The starting design was an antibody Fv set against a pyridoxamine 5'-phosphate oxidase putative domain-containing protein from Nitrospirota. Its heavy chain lay along the target's N-terminal helix and a nearby strand and loop, while its light chain mainly faced a later helical stretch. All structures and binding effects described here were computed, and none was measured in a laboratory.

Target sequence, possibly one domain of the protein: MIPPSIVELLQTGVSVVVGTRDAALMPECTRAWGIQVGKDRASVTIFLTEAISQQTLRNLKDNGRIAVSCTRPTDHVACQVKGIVRKIRSATKREAEHSRVWHREFAGELVAIGVPAALCEAWITEPALAVEIDVTEVYHQTPGPGTGERV

Starting design: VH: QVHLVQSGSELKKPGASVKVSCKASGYKSIIPYIKWVRQAPGQGLEWMGWIITDTGKPAYAQGFTGRFVFSLDTSVDTAFLEISSLKTEDTGIYYCATEYYPDDDDDDGYDNSYDVWGRGTLVTVSS VL: QSVLTQPPSASGTPGQSVNISCSGSSSIIAYRSIYWYQQLPGTAPKLLIYRNDLRESGVPDRFSGSKSDTSASLAISGLRSEDEADYYCATRLHSLRNWLFGGGTKLTVL

The predicted pose of the binder on its target:
């Protein structure tokens, strides 16, 4: 079960980076555009832009294995969530609204550390696919004592 | 639901110490942090900092990094604010508060929150 | 450092509408979620509006929130004498998980 402090981290404008691999174990990395923790705190849903995530989607359809690295830009608080993809589908209207709020908050994090606002506004996040993940492992990744410890 | 119950009013002299308690129901399971907010007489709300419930790690606002200590006692689901070397300008109401995300609401995940505040603890520091 | 600016007071008569403003830099208002709190005399603050325009459970729909790039607004329609209180806008600055409160607006219902 995902701890409350990690649920709180994932409710903020964190960077969301996704790792997958193909059948030959070739790694692929892509950016996701939001994350939502399921009510059971044992699942997460991430949002991918189909046009720029083609290899990631092929990997997930092949083996379903996924690692999700989340980092808050302003203070480097970070976690990793690993799991198995349960379903890939179109995002709902409510999920699209959540992704839009996340997008504004992530841009705010980047602006706070010096990224020009205009660059953040140029992002293409649609159309959004929702990737439902059953969580198997959670790790702290905040730099310092305890980095990489399983939760 | 979550309730925050704070300790009663305190009357202290300058130079003394005070420890305000904030007891929570369900503290470990669903509350991510406890924040502390000060309100001096006739003034607005001032955020003092917070303590993360599952690590016990505090963070303090600028101006609260010296005489103010946040702590937890997880055996009784209680957060504490300790103020040492009290000054008359420490007089005010001290609130504990959190936002929590209920496990069983009807929404599609953790994107709603309930806001919870204690009733406040008046600390009066006078000569 | 960052500041949320509210008028120190506002007033209205029963049945009218009032707006309470909250202004700041676009790096705050445009990108961060704005919260609104009501503090009745002698009580703790109570959340009315979260994430700019969503009402907390139990808050009547005569309270509403909105924002633009540099300003947020709390609107109270059908004003009642029990709405006389202090109102604070707030946001969360993610650096060090800081909460930032506006200076508060004292609403008087005449």
């Amino acid at each position: 079960m995902i701890p409350p402090s990690i649920v709180e981290l994932l409710q903020t404008g964190v960077s969301v980076v996704v790792g997958t691999r193909d059948a030959a174990l070739m790694p692929e990395c892509t950016r996701a555009w939001g994350i939502q923790v399921g009510k059971d705190r044992a699942s997460v849903t991430i949002f991918l832009t189909e046009a720029i995530s083609q290899q990631t989607l092929r990997n997930l359809k092949d083996n379903g294995r996924i690692a999700v690295s989340c980092t808050r830009p302003t203070d480097h608080v970070a976690c990793q969530v690993k799991g198995i993809v349960r379903k890939i589908r179109s995002a709902t209207k409510r999920e699209a609204e959540h992704s839009r709020v996340w997008h504004r908050e992530f841009a705010g994090e980047l602006v706070a550390i010096g990224v020009p606002a205009a660059l953040c506004e140029a992002w293409i996040t649609e159309p959004a696919l929702a990737v439902e993940i059953d969580v198997t492992e959670v790790y702290h990744q905040t730099p310092g004592p305890g980095t990489g410890e399983r939760v | 639901q979550v309730h925050l119950v704070q300790s009663g009013s305190e009357l202290k002299k300058p130079g003394a110490s005070v420890k305000v308690s904030c007891k929570a129901s369900g503290y470990k399971s669903i509350i991510p942090y406890i924040k502390w907010v000060r309100q001096a007489p006739g003034q607005g709300l001032e955020w003092m900092g917070w303590i993360i419930t599952d690590t016990g790690k505090p963070a303090y606002a600028q101006g609260f990094t010296g005489r103010f200590v946040f702590s937890l006692d997880t055996s009784v689901d209680t957060a504490f604010l300790e103020i040492s070397s009290l000054k008359t300008e420490d007089t005010g109401i001290y609130y504990c508060a959190t936002e929590y995300y209920p496990d069983d609401d009807d929404d599609d995940g953790y994107d709603n929150s309930y806001d919870v505040w204690g009733r406040g603890t008046l600390v009066t520091v006078s000569s | 450092q960052s500041v949320l600016t509210q008028p120190p007071s506002a007033s209205g008569t029963p049945g009218q509408s009032v707006n309470i403003s909250c202004s700041g830099s676009s790096s705050i208002i445009a990108y961060r979620s704005i919260y609104w709190y009501q503090q009745l005399p002698g009580t703790a603050p109570k959340l009315l509006i979260y994430r700019n325009d969503l009402r907390e459970s139990g808050v009547p729909d005569r309270f509403s929130g909105s924002k633009s790039d540099t300003s947020a607004s709390l609107a109270i329609s059908g004003l009642r004498s029990e709405d006389e209180a202090d109102y604070y806008c707030a946001t969360r600055l993610h650096s060090l998980r800081n909460w930032l409160f506006g200076g508060g607006t004292k609403l008087t219902v005449l």

Numbering runs sequentially along each chain and follows no antibody scheme. Heavy-chain Y110, in the acidic CDR-H3 loop, rested against target V7, V37, G38, K39 and R41, and heavy-chain D54 hydrogen-bonded to target S5. Light-chain Y31, R32 and S33 met the target helix bearing E105, G108 and E109, while light-chain R92 and R97 formed salt bridges with target E8. Each trial was made on the incumbent, the best design up to that point.

## Trial 1: light-chain Y31L

By the model's reckoning, the light-chain Y31L variant was a weaker binder than the incumbent. The CDR-L1 tyrosine had lain against target A107 and G108, whose minimal side chains leave room for a flat ring to approach the helix. The variant could not be placed reliably, so its contacts were unknown, but branched leucine may have covered that surface less well.

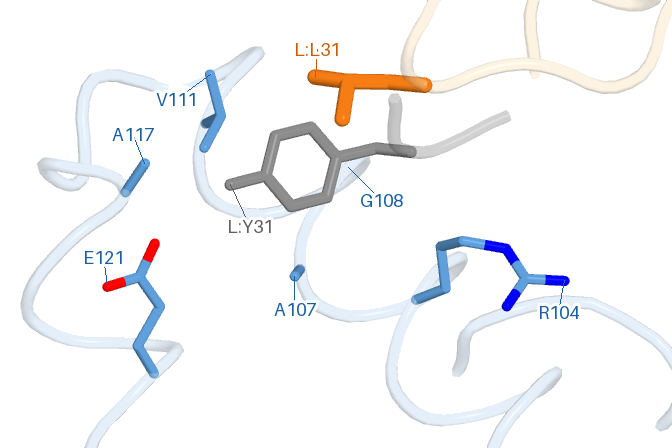
Light-chain Y31L near target R104, A107, G108 and V111, with the old side chain in gray, the new one in orange and target residues in blue. In every panel, a dashed line is a polar contact in that particular model; only those that persist from model to model count as bonds in the text.

## Trial 2: light-chain R32K

Introducing light-chain R32K decreased the predicted affinity. The CDR-L1 arginine had formed a salt bridge with target E109, and no dependable binding geometry emerged for lysine. Since the charge was retained, the loss suggested a need for arginine's longer reach or its broad, hydrogen-bonding guanidinium group.

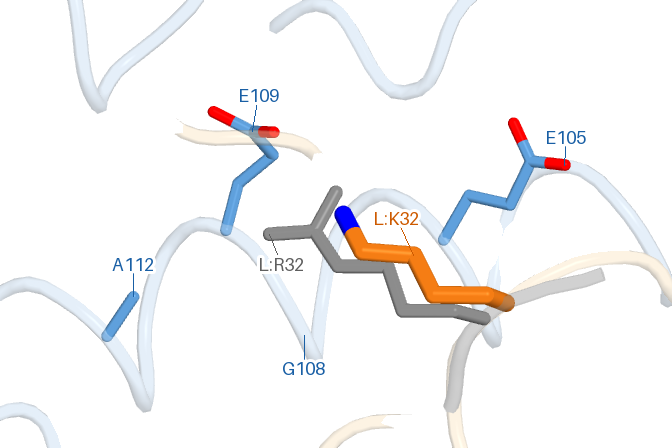
Light-chain R32K beside target E105, G108, E109 and A112.

## Trial 3: heavy-chain I30L

After heavy-chain I30L, the binder was expected to show roughly the incumbent's affinity. The CDR-H1 isoleucine had only grazed target P4, and leucine similarly brushed target P4 and R41. Elsewhere, light-chain R97 gained a salt bridge to target D75, while heavy-chain D107 lost one to target R94. This light contact apparently tolerated either hydrophobic isomer, and isoleucine was retained.

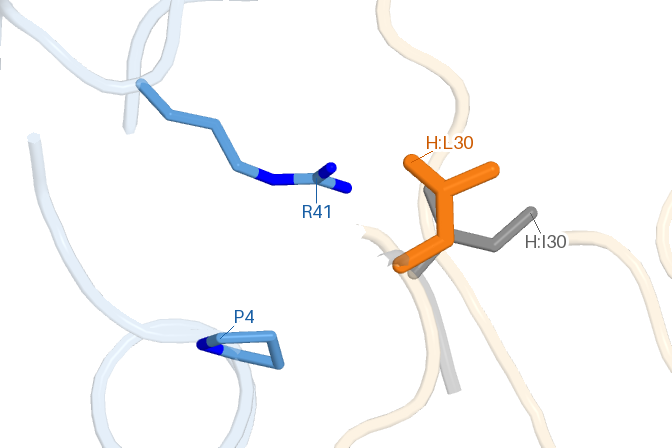
Heavy-chain I30L beside target P4 and R41.

## Trial 4: light-chain S33Y

Carrying light-chain S33Y, the binder was predicted to be impaired in binding. The CDR-L1 serine had hydrogen-bonded to target E105, and the variant's placement was uncertain. Tyrosine also has a hydroxyl, but holds it much farther out on a bulky ring, which probably could not reproduce that short-range bond.

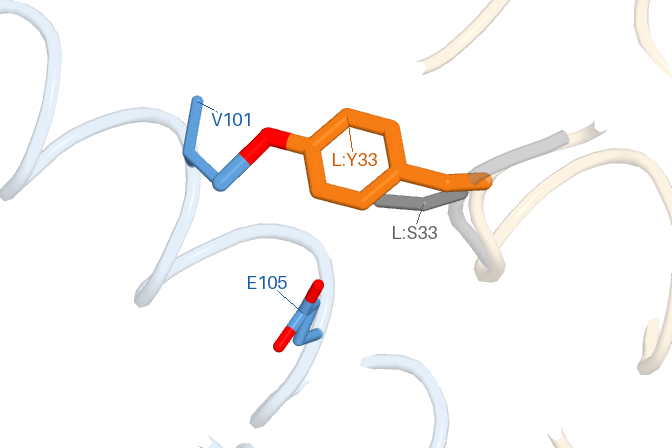
Light-chain S33Y beside target V101 and E105.

## Trial 5: light-chain L54N

The model judged the light-chain L54N variant a stronger binder than the incumbent. Neither leucine nor the polar asparagine made a persistent target contact from this CDR-L2 position. A salt bridge appeared between heavy-chain D104 and target K39, but the contacts did not explain how the swap led to the gain. The variant became the incumbent.

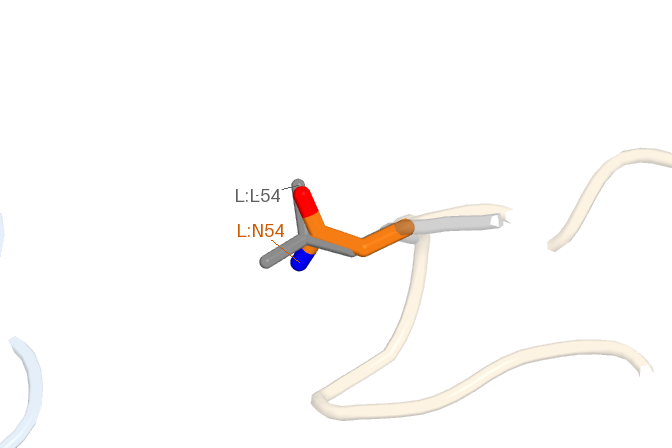
Light-chain L54N, with no target residue close enough to be drawn.

## Trial 6: light-chain Y31R

Introducing light-chain Y31R sharply decreased the computed affinity. In the incumbent, the tyrosine covered target R104, A107, G108 and V111, whereas the variant had no trustworthy placement. Arginine would bring a flexible, charged chain to a largely nonpolar patch, close to the like charge of target R104. Together with the leucine result, this suggested a preference for an aromatic ring.

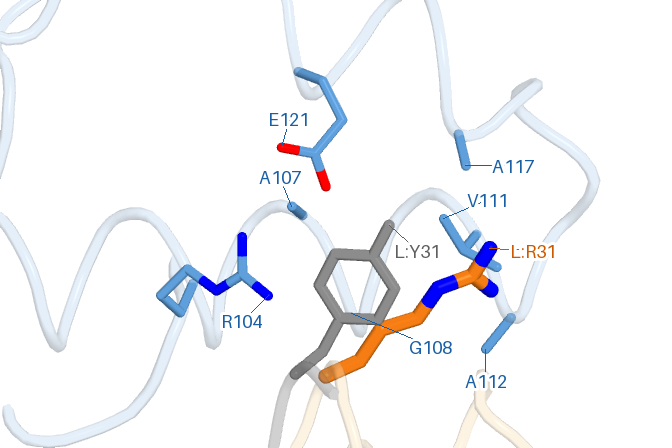
Light-chain Y31R, laid onto the earlier design's pose, near target R104, A107, G108 and V111.

## Trial 7: heavy-chain G109N

After heavy-chain G109N, the binder showed a large predicted gain in affinity over the incumbent. The CDR-H3 glycine had made only glancing contact with target Q36 and K39, whereas asparagine settled against the target strand at Q36 and V37.

The surrounding loop also changed its contacts. Heavy-chain D105 replaced D104 as the salt-bridge partner of target K39, and the backbones of heavy-chain D107 and D108 hydrogen-bonded to that same lysine. A salt bridge from heavy-chain D108 to target R94 was lost, as was a backbone bond from light-chain A30 to target R104. Asparagine plausibly added contact surface while restraining a flexible loop in a favorable shape. The swap was carried forward.

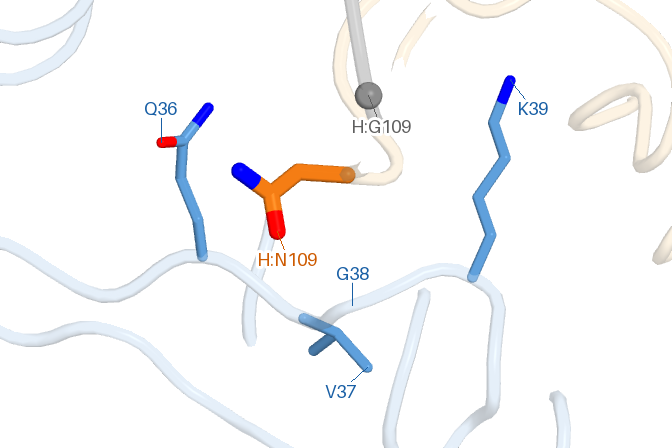
Heavy-chain G109N beside target Q36, V37, G38 and K39.

## Trial 8: heavy-chain D108Y

With heavy-chain D108Y, modelled binding was severely impaired. The CDR-H3 aspartate had shared a backbone-to-backbone hydrogen bond with target K39. Tyrosine instead bonded to the backbone of target V37 and lay against target V7, V37, G38, K39 and R41, the site associated with heavy-chain Y110.

Heavy-chain D105 and D107 lost their bonds to target K39, and heavy-chain N109 left target Q36. The new ring appeared to have shifted the loop out of register, at a cost its own extensive contacts did not repay.

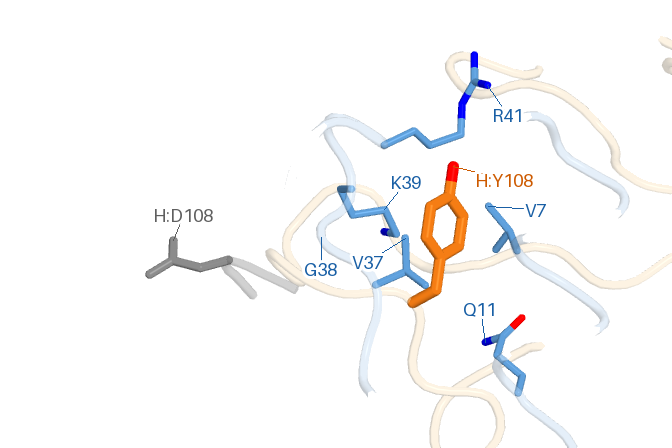
Heavy-chain D108Y near target V7, V37, G38, K39 and R41, with the old binder laid onto the new pose.

## Trial 9: heavy-chain N112E and light-chain S95G

By the model's estimate, the variant combining heavy-chain N112E and light-chain S95G bound more strongly than the incumbent. Heavy-chain position 112, in CDR-H3, had no lasting target contact before or after. In CDR-L3, the serine had rested on target T74 and made a backbone hydrogen bond to it, while glycine only skimmed target R72, T74 and E109.

Neighboring residues gained contacts: heavy-chain Y110 made a backbone hydrogen bond to target Q36, heavy-chain D111 bonded to target H98, and light-chain L96 met target E8. The loops may have seated better, but neither swap was tested alone, so neither could be given the credit. Both entered the incumbent.

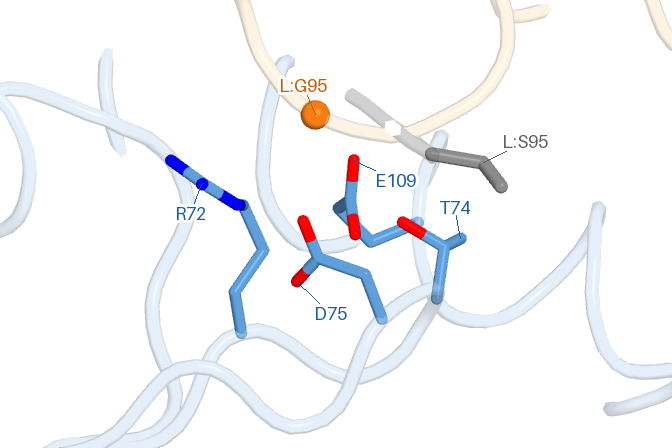
Light-chain S95G beside target R72, T74, D75 and E109.

## Trial 10: light-chain Y31F

Introducing light-chain Y31F left the predicted affinity essentially unchanged. The tyrosine by now lay against target V111 and A117, and phenylalanine kept those contacts. The hydroxyl therefore seemed dispensable, with the ring doing the work on this nonpolar surface. The incumbent kept its tyrosine.

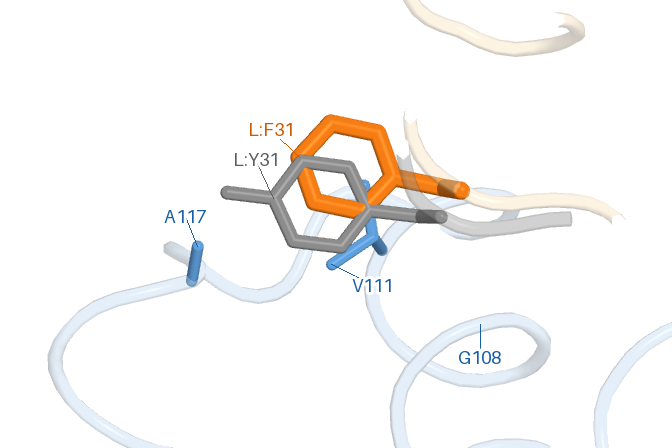
Light-chain Y31F beside target G108, V111 and A117.

## Trial 11: light-chain A30Y

After light-chain A30Y, the binder was expected to show a large loss in affinity. The CDR-L1 alanine had no consistent target contact, while tyrosine leaned on target R104 and neighboring light-chain Y31 picked up target A107 and G108. Meanwhile, heavy-chain Y110 and D111 lost their backbone hydrogen bonds to target Q36 and Q11, respectively. The added bulk may have tilted the Fv, trading CDR-H3 bonds for a less useful peripheral contact.

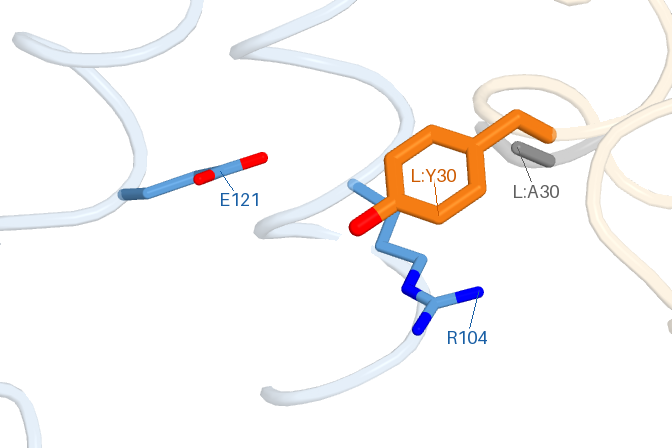
Light-chain A30Y near target R104 and E121, with the old binder laid onto the new pose.

## Trial 12: light-chain H94P

Carrying light-chain H94P, the binder was greatly impaired in computed binding. The CDR-L3 histidine had lightly touched target T74 and D75, and proline made only marginal contact with target E109. Farther away, heavy-chain I30 lost contact with target V7, and heavy-chain P32 and Y101 with target E8, although heavy-chain W50 and I52 gained contacts on the same helix. Proline restricts the backbone and lacks an amide hydrogen, so it may have reshaped CDR-L3 and altered the seating of both chains.

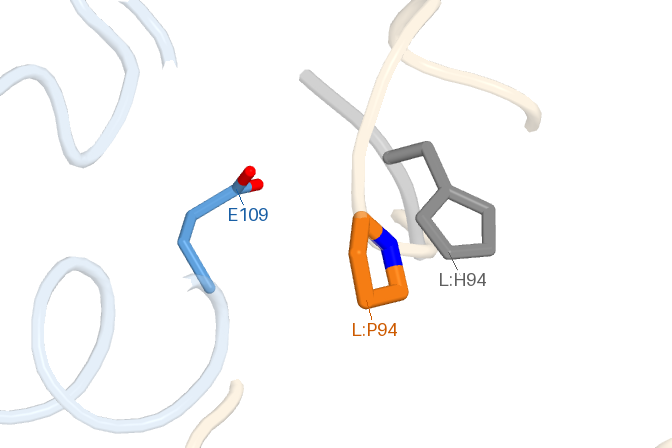
Light-chain H94P near target E109, with the old binder laid onto the new pose.

## Trial 13: light-chain Y31Q

In the model, the light-chain Y31Q variant was a weaker binder than the incumbent. Glutamine kept the tyrosine's contact with target V111 but not that with target A117. Heavy-chain Y110 and D111 also lost hydrogen bonds to target Q36 and H98, and light-chain R51 left target V101. A narrow, polar side chain seemed a poor substitute for the ring, consistent with only phenylalanine having matched tyrosine here.

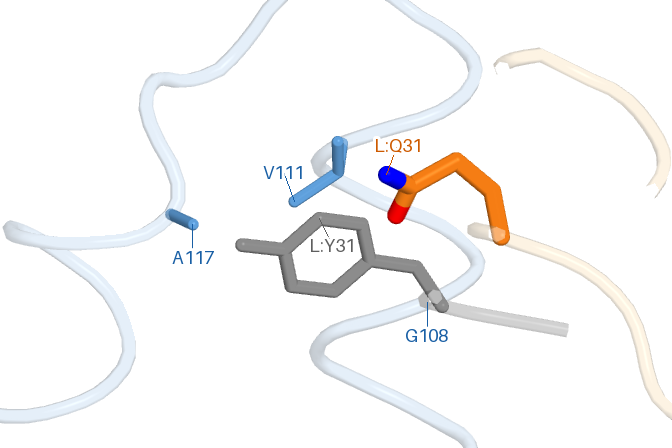
Light-chain Y31Q beside target G108, V111 and A117.

## Trial 14: light-chain A30Y and L96N

Introducing light-chain A30Y and L96N together greatly decreased the predicted affinity. The new tyrosine again reached target R104 where alanine had made no regular contact, and the same CDR-H3 backbone bonds to target Q36 and Q11 disappeared. In CDR-L3, leucine had rested against target E8 and T12, whereas asparagine merely brushed target D75. Because A30Y alone had already caused a large predicted loss, the effect of L96N could not be separated.

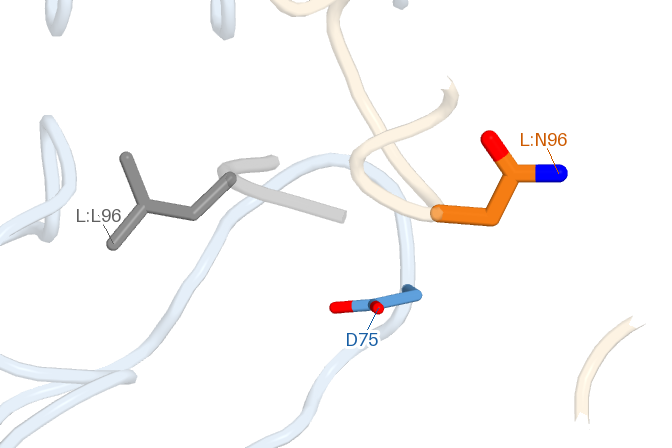
Light-chain L96N near target D75, with the old binder laid onto the new pose.

## Trial 15: heavy-chain D108W

After heavy-chain D108W, modelled affinity fell far below the incumbent's. The aspartate's backbone bond to target K39 gave way to a faint contact, and heavy-chain D107 lost its bond to that residue too. Heavy-chain I30 and Y101 also came away from target V7 and E8. Tryptophan did not occupy the site that tyrosine had found, yet both swaps disrupted the bonds to target K39. This suggested that the loop was better served by a small, acidic residue here than by a large aromatic one.

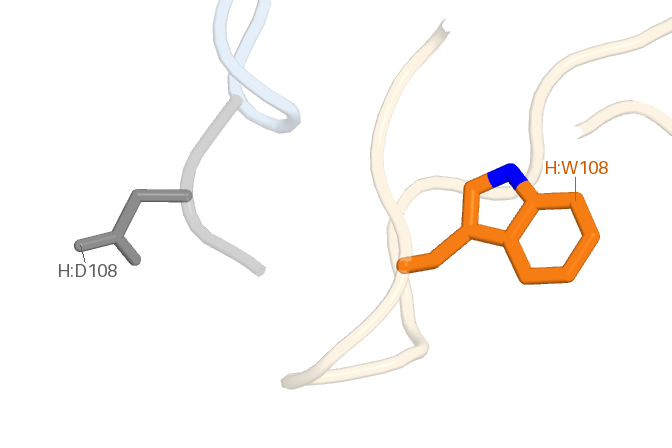
Heavy-chain D108W, with the old binder laid onto the new pose and no target residue close enough to be drawn.

## The final design and the target's preferences

The best design was that of trial 9, carrying heavy-chain G109N and N112E and light-chain L54N and S95G. It was predicted to bind far more strongly than the starting design, and its interface was modelled with confidence.

Final design: VH: QVHLVQSGSELKKPGASVKVSCKASGYKSIIPYIKWVRQAPGQGLEWMGWIITDTGKPAYAQGFTGRFVFSLDTSVDTAFLEISSLKTEDTGIYYCATEYYPDDDDDDNYDESYDVWGRGTLVTVSS VL: QSVLTQPPSASGTPGQSVNISCSGSSSIIAYRSIYWYQQLPGTAPKLLIYRNDNRESGVPDRFSGSKSDTSASLAISGLRSEDEADYYCATRLHGLRNWLFGGGTKLTVL

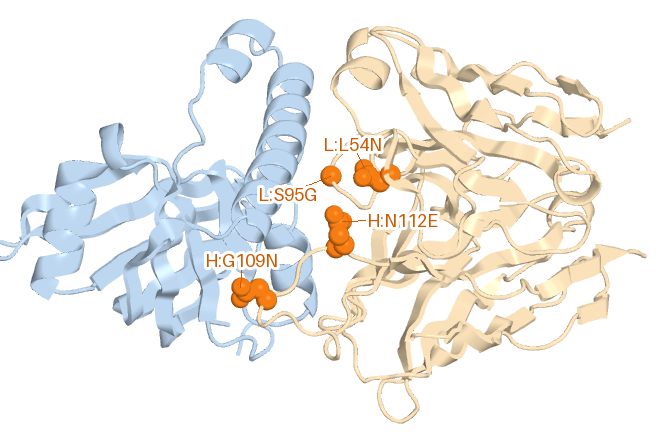
The whole final complex, with the target in pale blue, the binder in pale orange and the side chains that differ from the start as orange spheres.

The predictions favored a CDR-H3 fitted closely along target Q36 to K39, with asparagine at heavy-chain 109 and aspartate retained at heavy-chain 108. Heavy-chain Y110 supplied the central aromatic contact, and heavy-chain D105 and D107 paired with target K39 and R94. On the N-terminal helix, heavy-chain D54 bonded to target S5 and light-chain R97 paired with target E8. These latter five binder residues were never swapped, so their importance was inferred from contacts alone.

In CDR-L1, the predictions favored an aromatic ring at light-chain 31 against target V111 and A117, arginine at light-chain 32 for target E109, and a small hydrogen-bonding serine at light-chain 33 for target E105. They also favored light-chain N54 and the pair of heavy-chain E112 and light-chain G95, for reasons the direct contacts left open. They disfavored non-aromatic replacements at light-chain 31, lysine at light-chain 32, proline at light-chain 94, and bulky rings at light-chain 30, light-chain 33 or heavy-chain 108, even where a ring made new contacts of its own.